Designing a minibinder against Oceanospirillales prephenate dehydrogenase

The chemical problem at this site is that greasy and charged side chains share the same helices. On the target, prephenate dehydrogenase from Oceanospirillales (possibly a single domain of it), leucines, isoleucines and a tyrosine lie among lysines and acidic residues. A binder has to cover the nonpolar surface while leaving each charge with either water or a partner.

Target sequence: MSSTLNIPEIQAKLTLSLKDIYPLALNADEQLEVLQKEEKGKFSAIFQPDSGFSASANRFLPYLIELNDEIQSLPIMEQENQKVKIQGILKKIKMMHEVLAKFHSIKDETLH

The starting minibinder has 69 residues and three helices: SEENMSPAGRKEYQLVRLLDRAGEQLRAAGLGLTTTESLVELLESLLEVDPDDEELQSILRLYRRRAAQ

Structure prediction before any mutation:
Amino acid sequence: MSSTLNIPEIQAKLTLSLKDIYPLALNADEQLEVLQKEEKGKFSAIFQPDSGFSASANRFLPYLIELNDEIQSLPIMEQENQKVKIQGILKKIKMMHEVLAKFHSIKDETLH
Amino acid sequence: SEENMSPAGRKEYQLVRLLDRAGEQLRAAGLGLTTTESLVELLESLLEVDPDDEELQSILRLYRRRAAQ
Repeated sequence: MSSTLNIPEIQAKLTLSLKDIYPLALNADEQLEVLQKEEKGKFSAIFQPDSGFSASANRFLPYLIELNDEIQSLPIMEQENQKVKIQGILKKIKMMHEVLAKFHSIKDETLH
Repeated sequence: SEENMSPAGRKEYQLVRLLDRAGEQLRAAGLGLTTTESLVELLESLLEVDPDDEELQSILRLYRRRAAQ
């Protein structure tokens, strides 16, 4: 157990996880664009305000950008706040994976 | 290139640049781990400090499952 976090190493690990999410988010956003035009419907925000995200968007990419901004802010935070922030980032990464997995699963069921 | 982008486009461009370098940064630090392995190690270290965090436990289970696949 270390009293001091290796922030550069943690940043790299968190950023690497966004590399896995990025192509899935881009693909989903392309499909949402098509669906929005076809349905002519209102698209609500992907994540509700109680998710912890500050962004409110009907696309995935703004949320991924917010995550990256949070990761980049870690070194300038007070040390006692860094662990809680890292935990929050990890929870958001999990939410992104889960929603994108569900999105792509549902889309596969509706494709012919 | 970057100087003629919208603010949102600039942030995406910066993100892509960082994603391209993420694996190199870990390798340079002596950590040649996959994405999933790196997150498992981070989660395990956080849970050593706070072992009762059920949400982190749930996240760790997700990434361990991904690592086994």

Every structure and binding verdict here comes from computation, with no experiment behind it. Each candidate is built on and compared with the best design so far, which I call the reference.

Candidate 1. Applied to this binder, leucine 18 to alanine is predicted to benefit binding. Leu18, in helix 1, rests against target Gln72, whereas alanine only grazes target Thr15, Asn68 and Gln72. Elsewhere, binder Thr35 and Asp53 gain hydrogen bonds to target Asp20 and Gln87, respectively. A bulky hydrocarbon may be a poor match for so polar a patch. This becomes the reference.

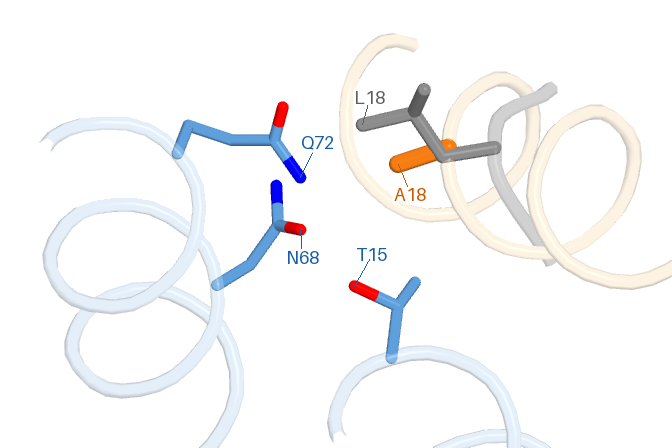
Leucine 18 to alanine near target Thr15, Asn68 and Gln72, with the old side chain gray, the new one orange and target residues blue. Only one of the repeated predictions is pictured each time, with dashes for its possible hydrogen bonds; the text counts only contacts that most of the models share.

Candidate 2. For the glutamate 12 to aspartate variant, the modelled interface binds worse. Either acid at this helix 1 position hydrogen bonds to target Tyr22 and touches target Leu61, and binder Gln25 even gains a hydrogen bond to the backbone of target Pro8. The contacts do not explain the loss. Glu12 stays.

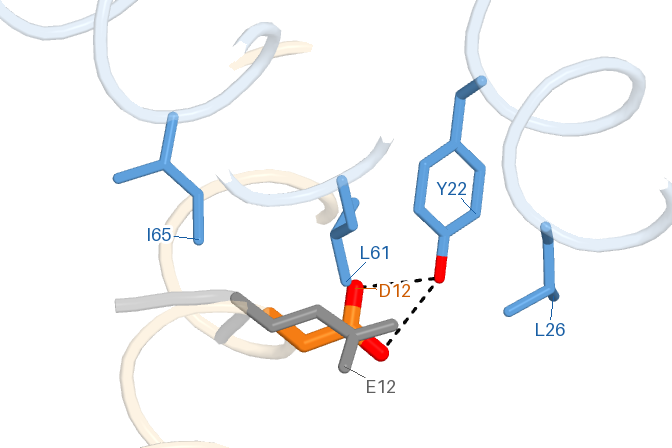
Glutamate 12 to aspartate, with target Tyr22, Leu26, Leu61 and Ile65.

Candidate 3. With alanine 22 to leucine and leucine 46 to phenylalanine in place, the target is predicted to be engaged far worse than by the reference. There, Ala22 in helix 1 fits against target Ala12, Thr15 and Leu16, and Leu46 in helix 2 meets target Lys83. The variant cannot be placed reliably on the target. Crowding is plausible, since both side chains grow, but neither mutation can be blamed separately. Both are dropped.

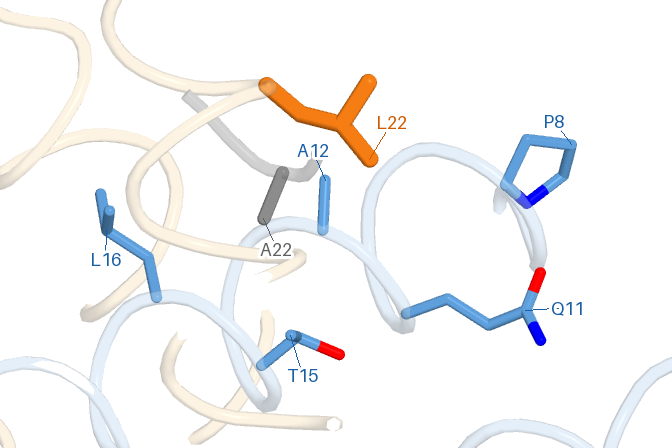
Alanine 22 to leucine, overlaid on the earlier design's pose, near target Ala12, Thr15 and Leu16.

Candidate 4. Mutating leucine 43 to lysine sends predicted affinity sharply down. Leu43, in helix 2, makes a hydrophobic contact with target Leu90, and the lysine variant has no trustworthy bound arrangement. The likely cost is pushing a charge into a nonpolar spot, where it loses water and gains no partner. Leu43 stays.

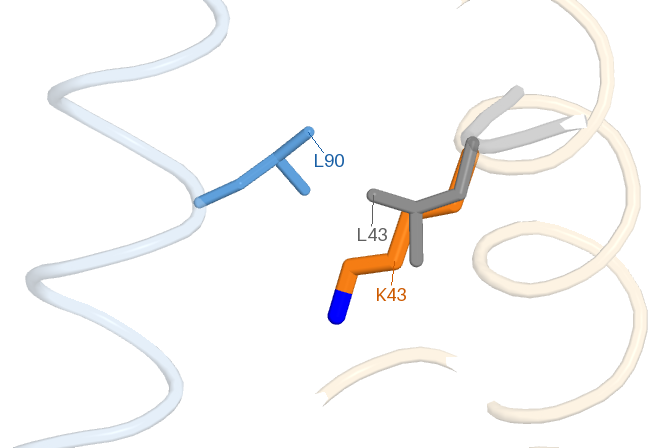
Leucine 43 to lysine beside target Leu90.

Candidate 5. In this binder, leucine 19 to glutamate is predicted to be severely detrimental. From helix 1, Leu19 nestles among target Thr15, Leu18, Lys19 and Tyr22. With glutamate, no convincing complex emerges. Although a lysine is nearby, this pocket probably presents mostly carbon, which would suit leucine much better than a carboxylate. The mutation is discarded.

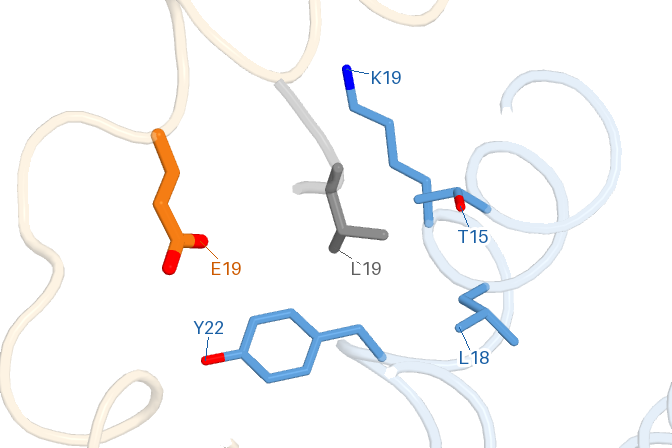
Leucine 19 to glutamate, overlaid on the earlier design's pose, with target Thr15, Leu18, Lys19 and Tyr22.

Candidate 6. The glutamate 12 to methionine variant is expected to bind worse. Methionine lies against target Tyr22 and Leu61 but gives up the hydrogen bond to the tyrosine. That bond cannot be the whole story, because aspartate keeps it and also falls behind. Perhaps the position benefits from glutamate's combination of reach and polarity. The reference keeps Glu12.

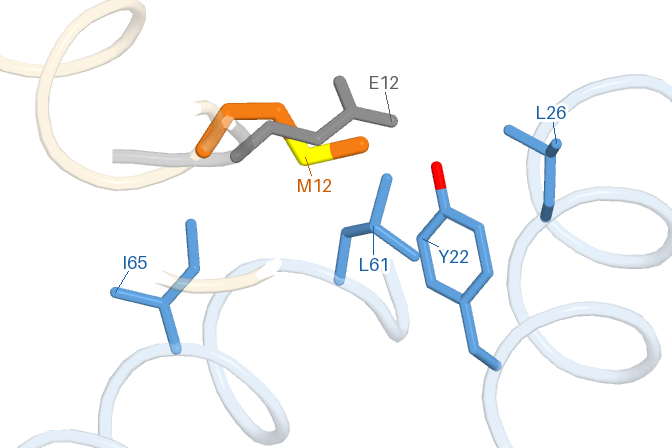
Glutamate 12 to methionine, with target Tyr22, Leu26, Leu61 and Ile65.

Candidate 7. With glutamate 12 to aspartate and isoleucine 59 to threonine, predicted engagement is about as good as the reference's. Asp12 preserves the contacts with target Tyr22 and Leu61. In helix 3, Ile59 lies against target Leu90, Lys91 and Lys94, while threonine only skims Lys94. New hydrogen bonds join binder Ser38 to the target Lys13 backbone and binder Tyr63 to target His97, and binder Arg66 forms a salt bridge with target Asp20. These may offset the penalty that Asp12 carries alone. Neither mutation is kept.

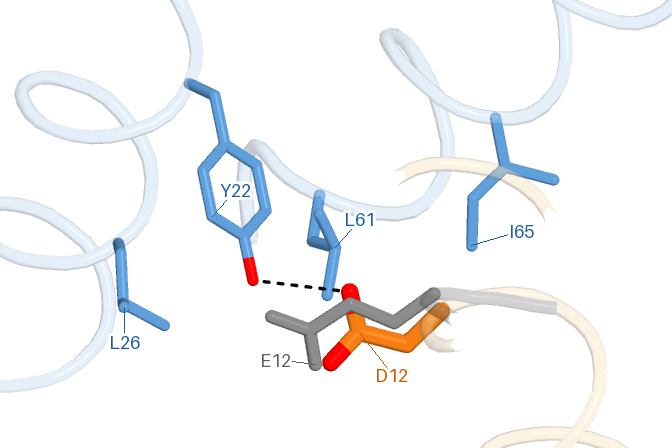
Glutamate 12 to aspartate, shown with target Tyr22, Leu26, Leu61 and Ile65.

Candidate 8. Mutating leucine 31 to asparagine leaves predicted affinity roughly flat. This loop leucine touches target Glu9, and asparagine finds no lasting partner. Binder Leu26 also loses target Lys13, while binder Leu39 reaches target Leu14 and binder Arg66 hydrogen bonds to target His97. The loop contact seems dispensable, or at least easily compensated. The reference is unchanged.

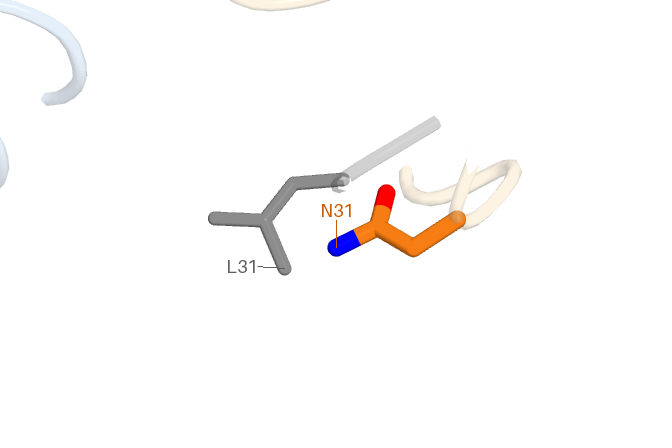
Leucine 31 to asparagine, with the old binder overlaid on the new pose and no target residue near enough to draw.

Candidate 9. Applied to the reference, tyrosine 63 to arginine is predicted to harm binding. The helix 3 ring leans on target His97, which arginine hardly reaches. Binder Glu55 and Ile59 both lose their hold on target Lys91, including the Glu55 salt bridge, although binder Leu39 picks up target Leu90. An aromatic ring probably suits this lysine-rich stretch better than another positive charge. Tyr63 stays.

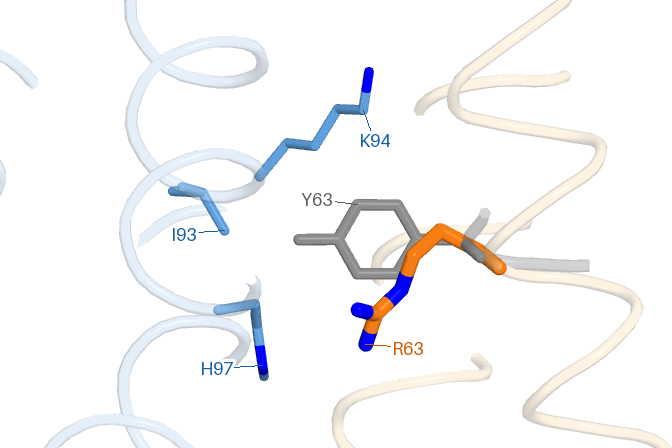
Tyrosine 63 to arginine near target Ile93, Lys94 and His97.

Candidate 10. For the leucine 62 to valine variant, the computed interface binds far better. Both side chains contact target Lys94 from helix 3, and the neighbouring binder Tyr63 gains a hydrogen bond to target His97. The shorter side chain may let the helix settle more favorably, though such a modest change in contacts does not fully explain so large a gain. This is the new reference.

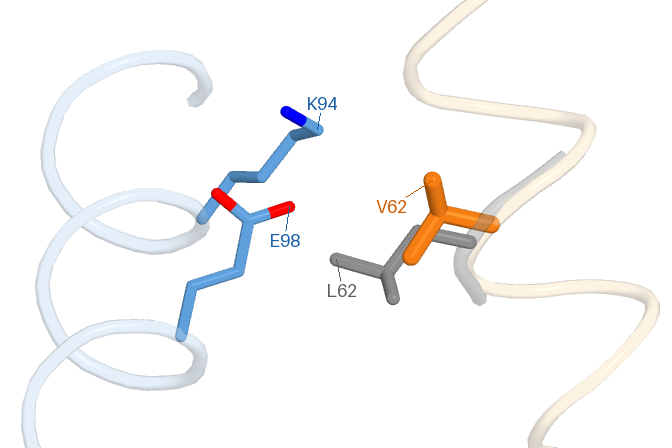
Leucine 62 to valine beside target Lys94 and Glu98.

Candidate 11. With isoleucine 59 to alanine in place, modelled engagement is far worse. In the current reference Ile59 presses on target Lys94, and alanine keeps only a trace of that contact. Lysine's long carbon stem is a useful packing surface, which a methyl group is probably too small to cover. Threonine also loses most of this contact without a net penalty, but it comes with a second mutation and precedes Val62, so context may matter. Ile59 is retained.

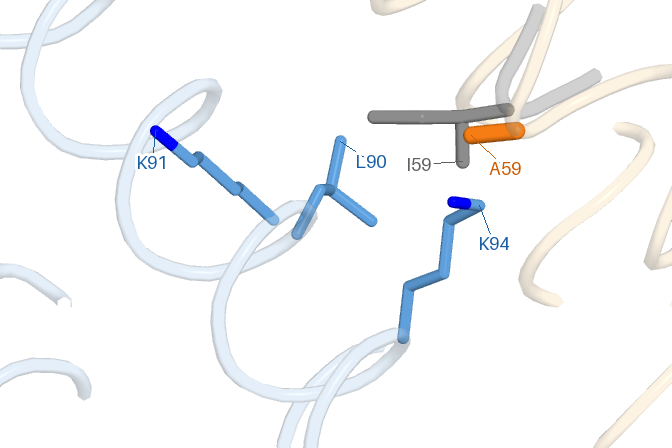
Isoleucine 59 to alanine, with target Leu90, Lys91 and Lys94.

Candidate 12. Mutating alanine 22 to tyrosine moves predicted affinity down. The new ring touches and hydrogen bonds to target Gln11 and still meets target Ala12 and Thr15, but no longer Leu16. Along helix 1, binder Glu12, Leu19 and Leu26 lose packing against target Tyr22, Thr15 and Lys13, respectively. Added hydrogen bonds, from binder Arg21 to target Gln72 and binder Tyr63 to the target Lys94 backbone, do not rescue it. I read this as a large residue wedging the helix out of place. Ala22 stays.

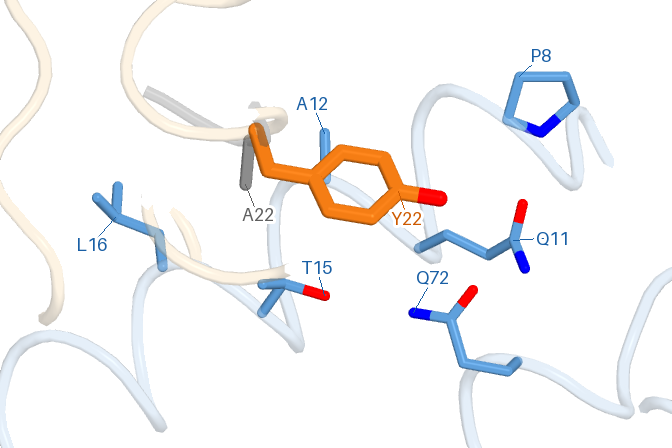
Alanine 22 to tyrosine among target Pro8, Gln11, Ala12, Thr15, Leu16 and Gln72.

Candidate 13. In this binder, glutamine 14 to arginine is predicted to be about neutral. Either residue only brushes target Asn68 from helix 1. Binder Asp53 gains a salt bridge to target Lys83, while binder Lys11 loses its bridge to target Asp69 and binder Leu42 parts from target Leu90. The position looks peripheral, and the mutation is not carried forward.

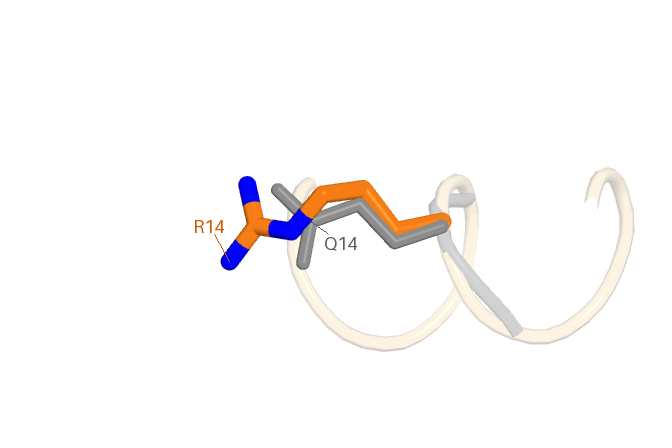
Glutamine 14 to arginine, with no target residue close enough to show.

Candidate 14. The leucine 56 to valine variant is expected to bind much like the reference. Valine preserves the helix 3 contact with target Gln87, and the bridge from binder Asp53 to target Lys83 appears again without a clear benefit. Either aliphatic side chain seems adequate, and Leu56 remains.

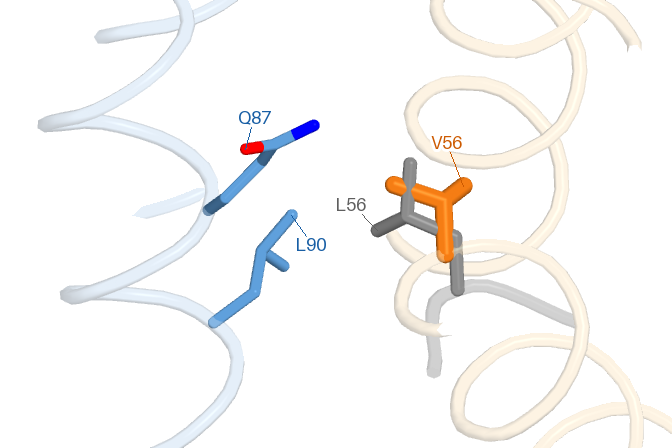
Leucine 56 to valine near target Gln87 and Leu90.

Candidate 15. With serine 38 to alanine in place, the target is predicted to be engaged better than by the reference. Both residues sit against target Lys13 from helix 2. Binder Asp53 bridges to target Lys83 and binder Leu42 loses target Leu90, but both shifts also occur in the neutral candidate 13. A likelier explanation is that alanine favors a helix and lays a nonpolar face against the lysine stem. Ala38 joins the reference.

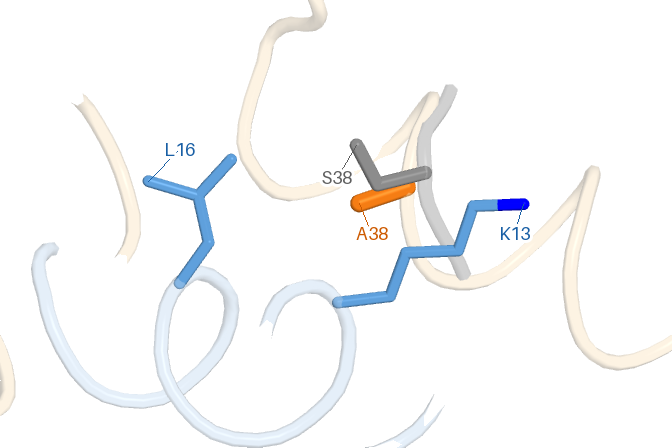
Serine 38 to alanine beside target Lys13 and Leu16.

Candidate 16. Mutating glutamate 41 to tryptophan brings a steep drop in predicted affinity. Glu41, in helix 2, forms a salt bridge with target Lys13. Tryptophan still touches that lysine but cannot balance its charge, and the bridge from binder Asp53 to target Lys83 disappears too. Losing the acidic partner for Lys13 is a plausible cause, perhaps compounded by the ring's bulk. Glu41 stays.

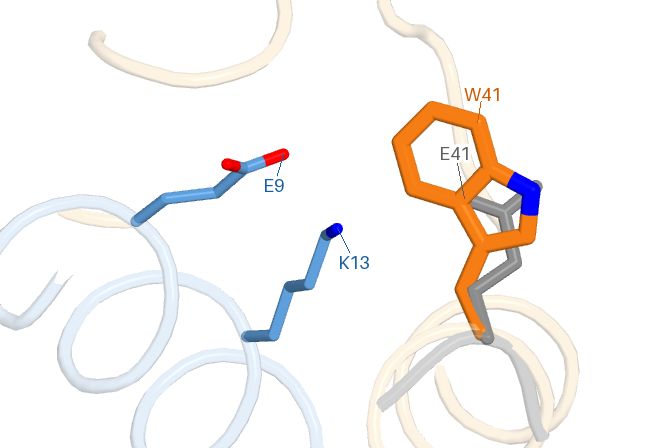
Glutamate 41 to tryptophan, with target Glu9 and Lys13.

Candidate 17. Applied together, threonine 35 to proline and leucine 42 to alanine are predicted to benefit binding. Both lie in helix 2. Thr35 touches target Leu16 and Asp20 and hydrogen bonds to the latter, whereas proline rests on target Ser17 and Asp20 without that bond. Ala42 keeps target Leu14 but gives up Ile10. Binder Asp20 gains a salt bridge to target Lys19, and binder Leu33 and Ala38 reach target Lys13 and Leu16, respectively. Meanwhile binder Asp53, Leu56 and Val62 lose their respective links to target Lys83, Gln87 and Lys94. Proline is often tolerated near the start of a helix, and together with the smaller Ala42 it may let helix 2 reseat, but neither mutation is tested alone. Both are kept.

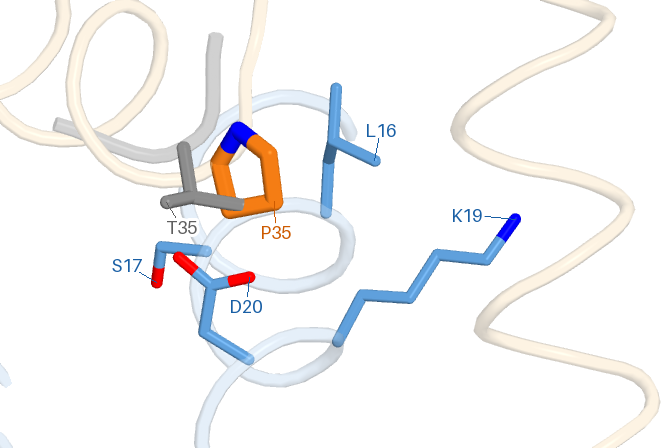
Threonine 35 to proline near target Leu16, Ser17, Lys19 and Asp20.

Candidate 17 is the best design overall and is predicted to bind far better than the start, with a confidently modelled interface. It carries Ala18, Pro35, Ala38, Ala42 and Val62.

Final sequence: SEENMSPAGRKEYQLVRALDRAGEQLRAAGLGLTPTEALVEALESLLEVDPDDEELQSILRVYRRRAAQ

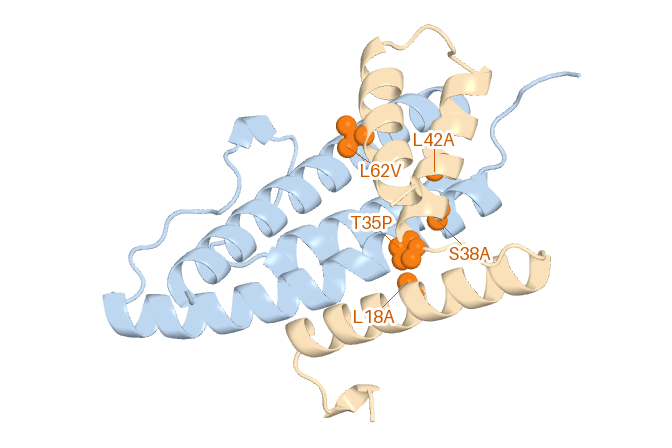
The whole final complex, with the target pale blue, the binder pale orange and side chains that differ from the start as orange spheres.

So what does this target want? The predictions favor hydrophobic anchors on each binder helix: Leu19 in the pocket by target Leu18 and Tyr22, Leu43 against target Leu90, and Ile59 along target Lys94. Around them they favor well-matched polar partners, with binder Glu41 pairing with target Lys13, binder Glu12 reaching target Tyr22, and the aromatic binder Tyr63 meeting target His97.

Between these anchors, the predictions favor compact binder side chains: alanine at 18, 22 and 38, valine at 62, and Pro35 with Ala42 as a pair. Binder positions 14, 31 and 56 tolerate the substitutions tried. The changes to avoid, by the same predictions, are charge at 19 or 43, bulk at 22, trimming 59 to alanine, and trading the acid at 41 for a large ring or the ring at 63 for arginine. An extra hydrogen bond or salt bridge does not by itself signal better predicted binding, since several neutral and losing candidates gain one too.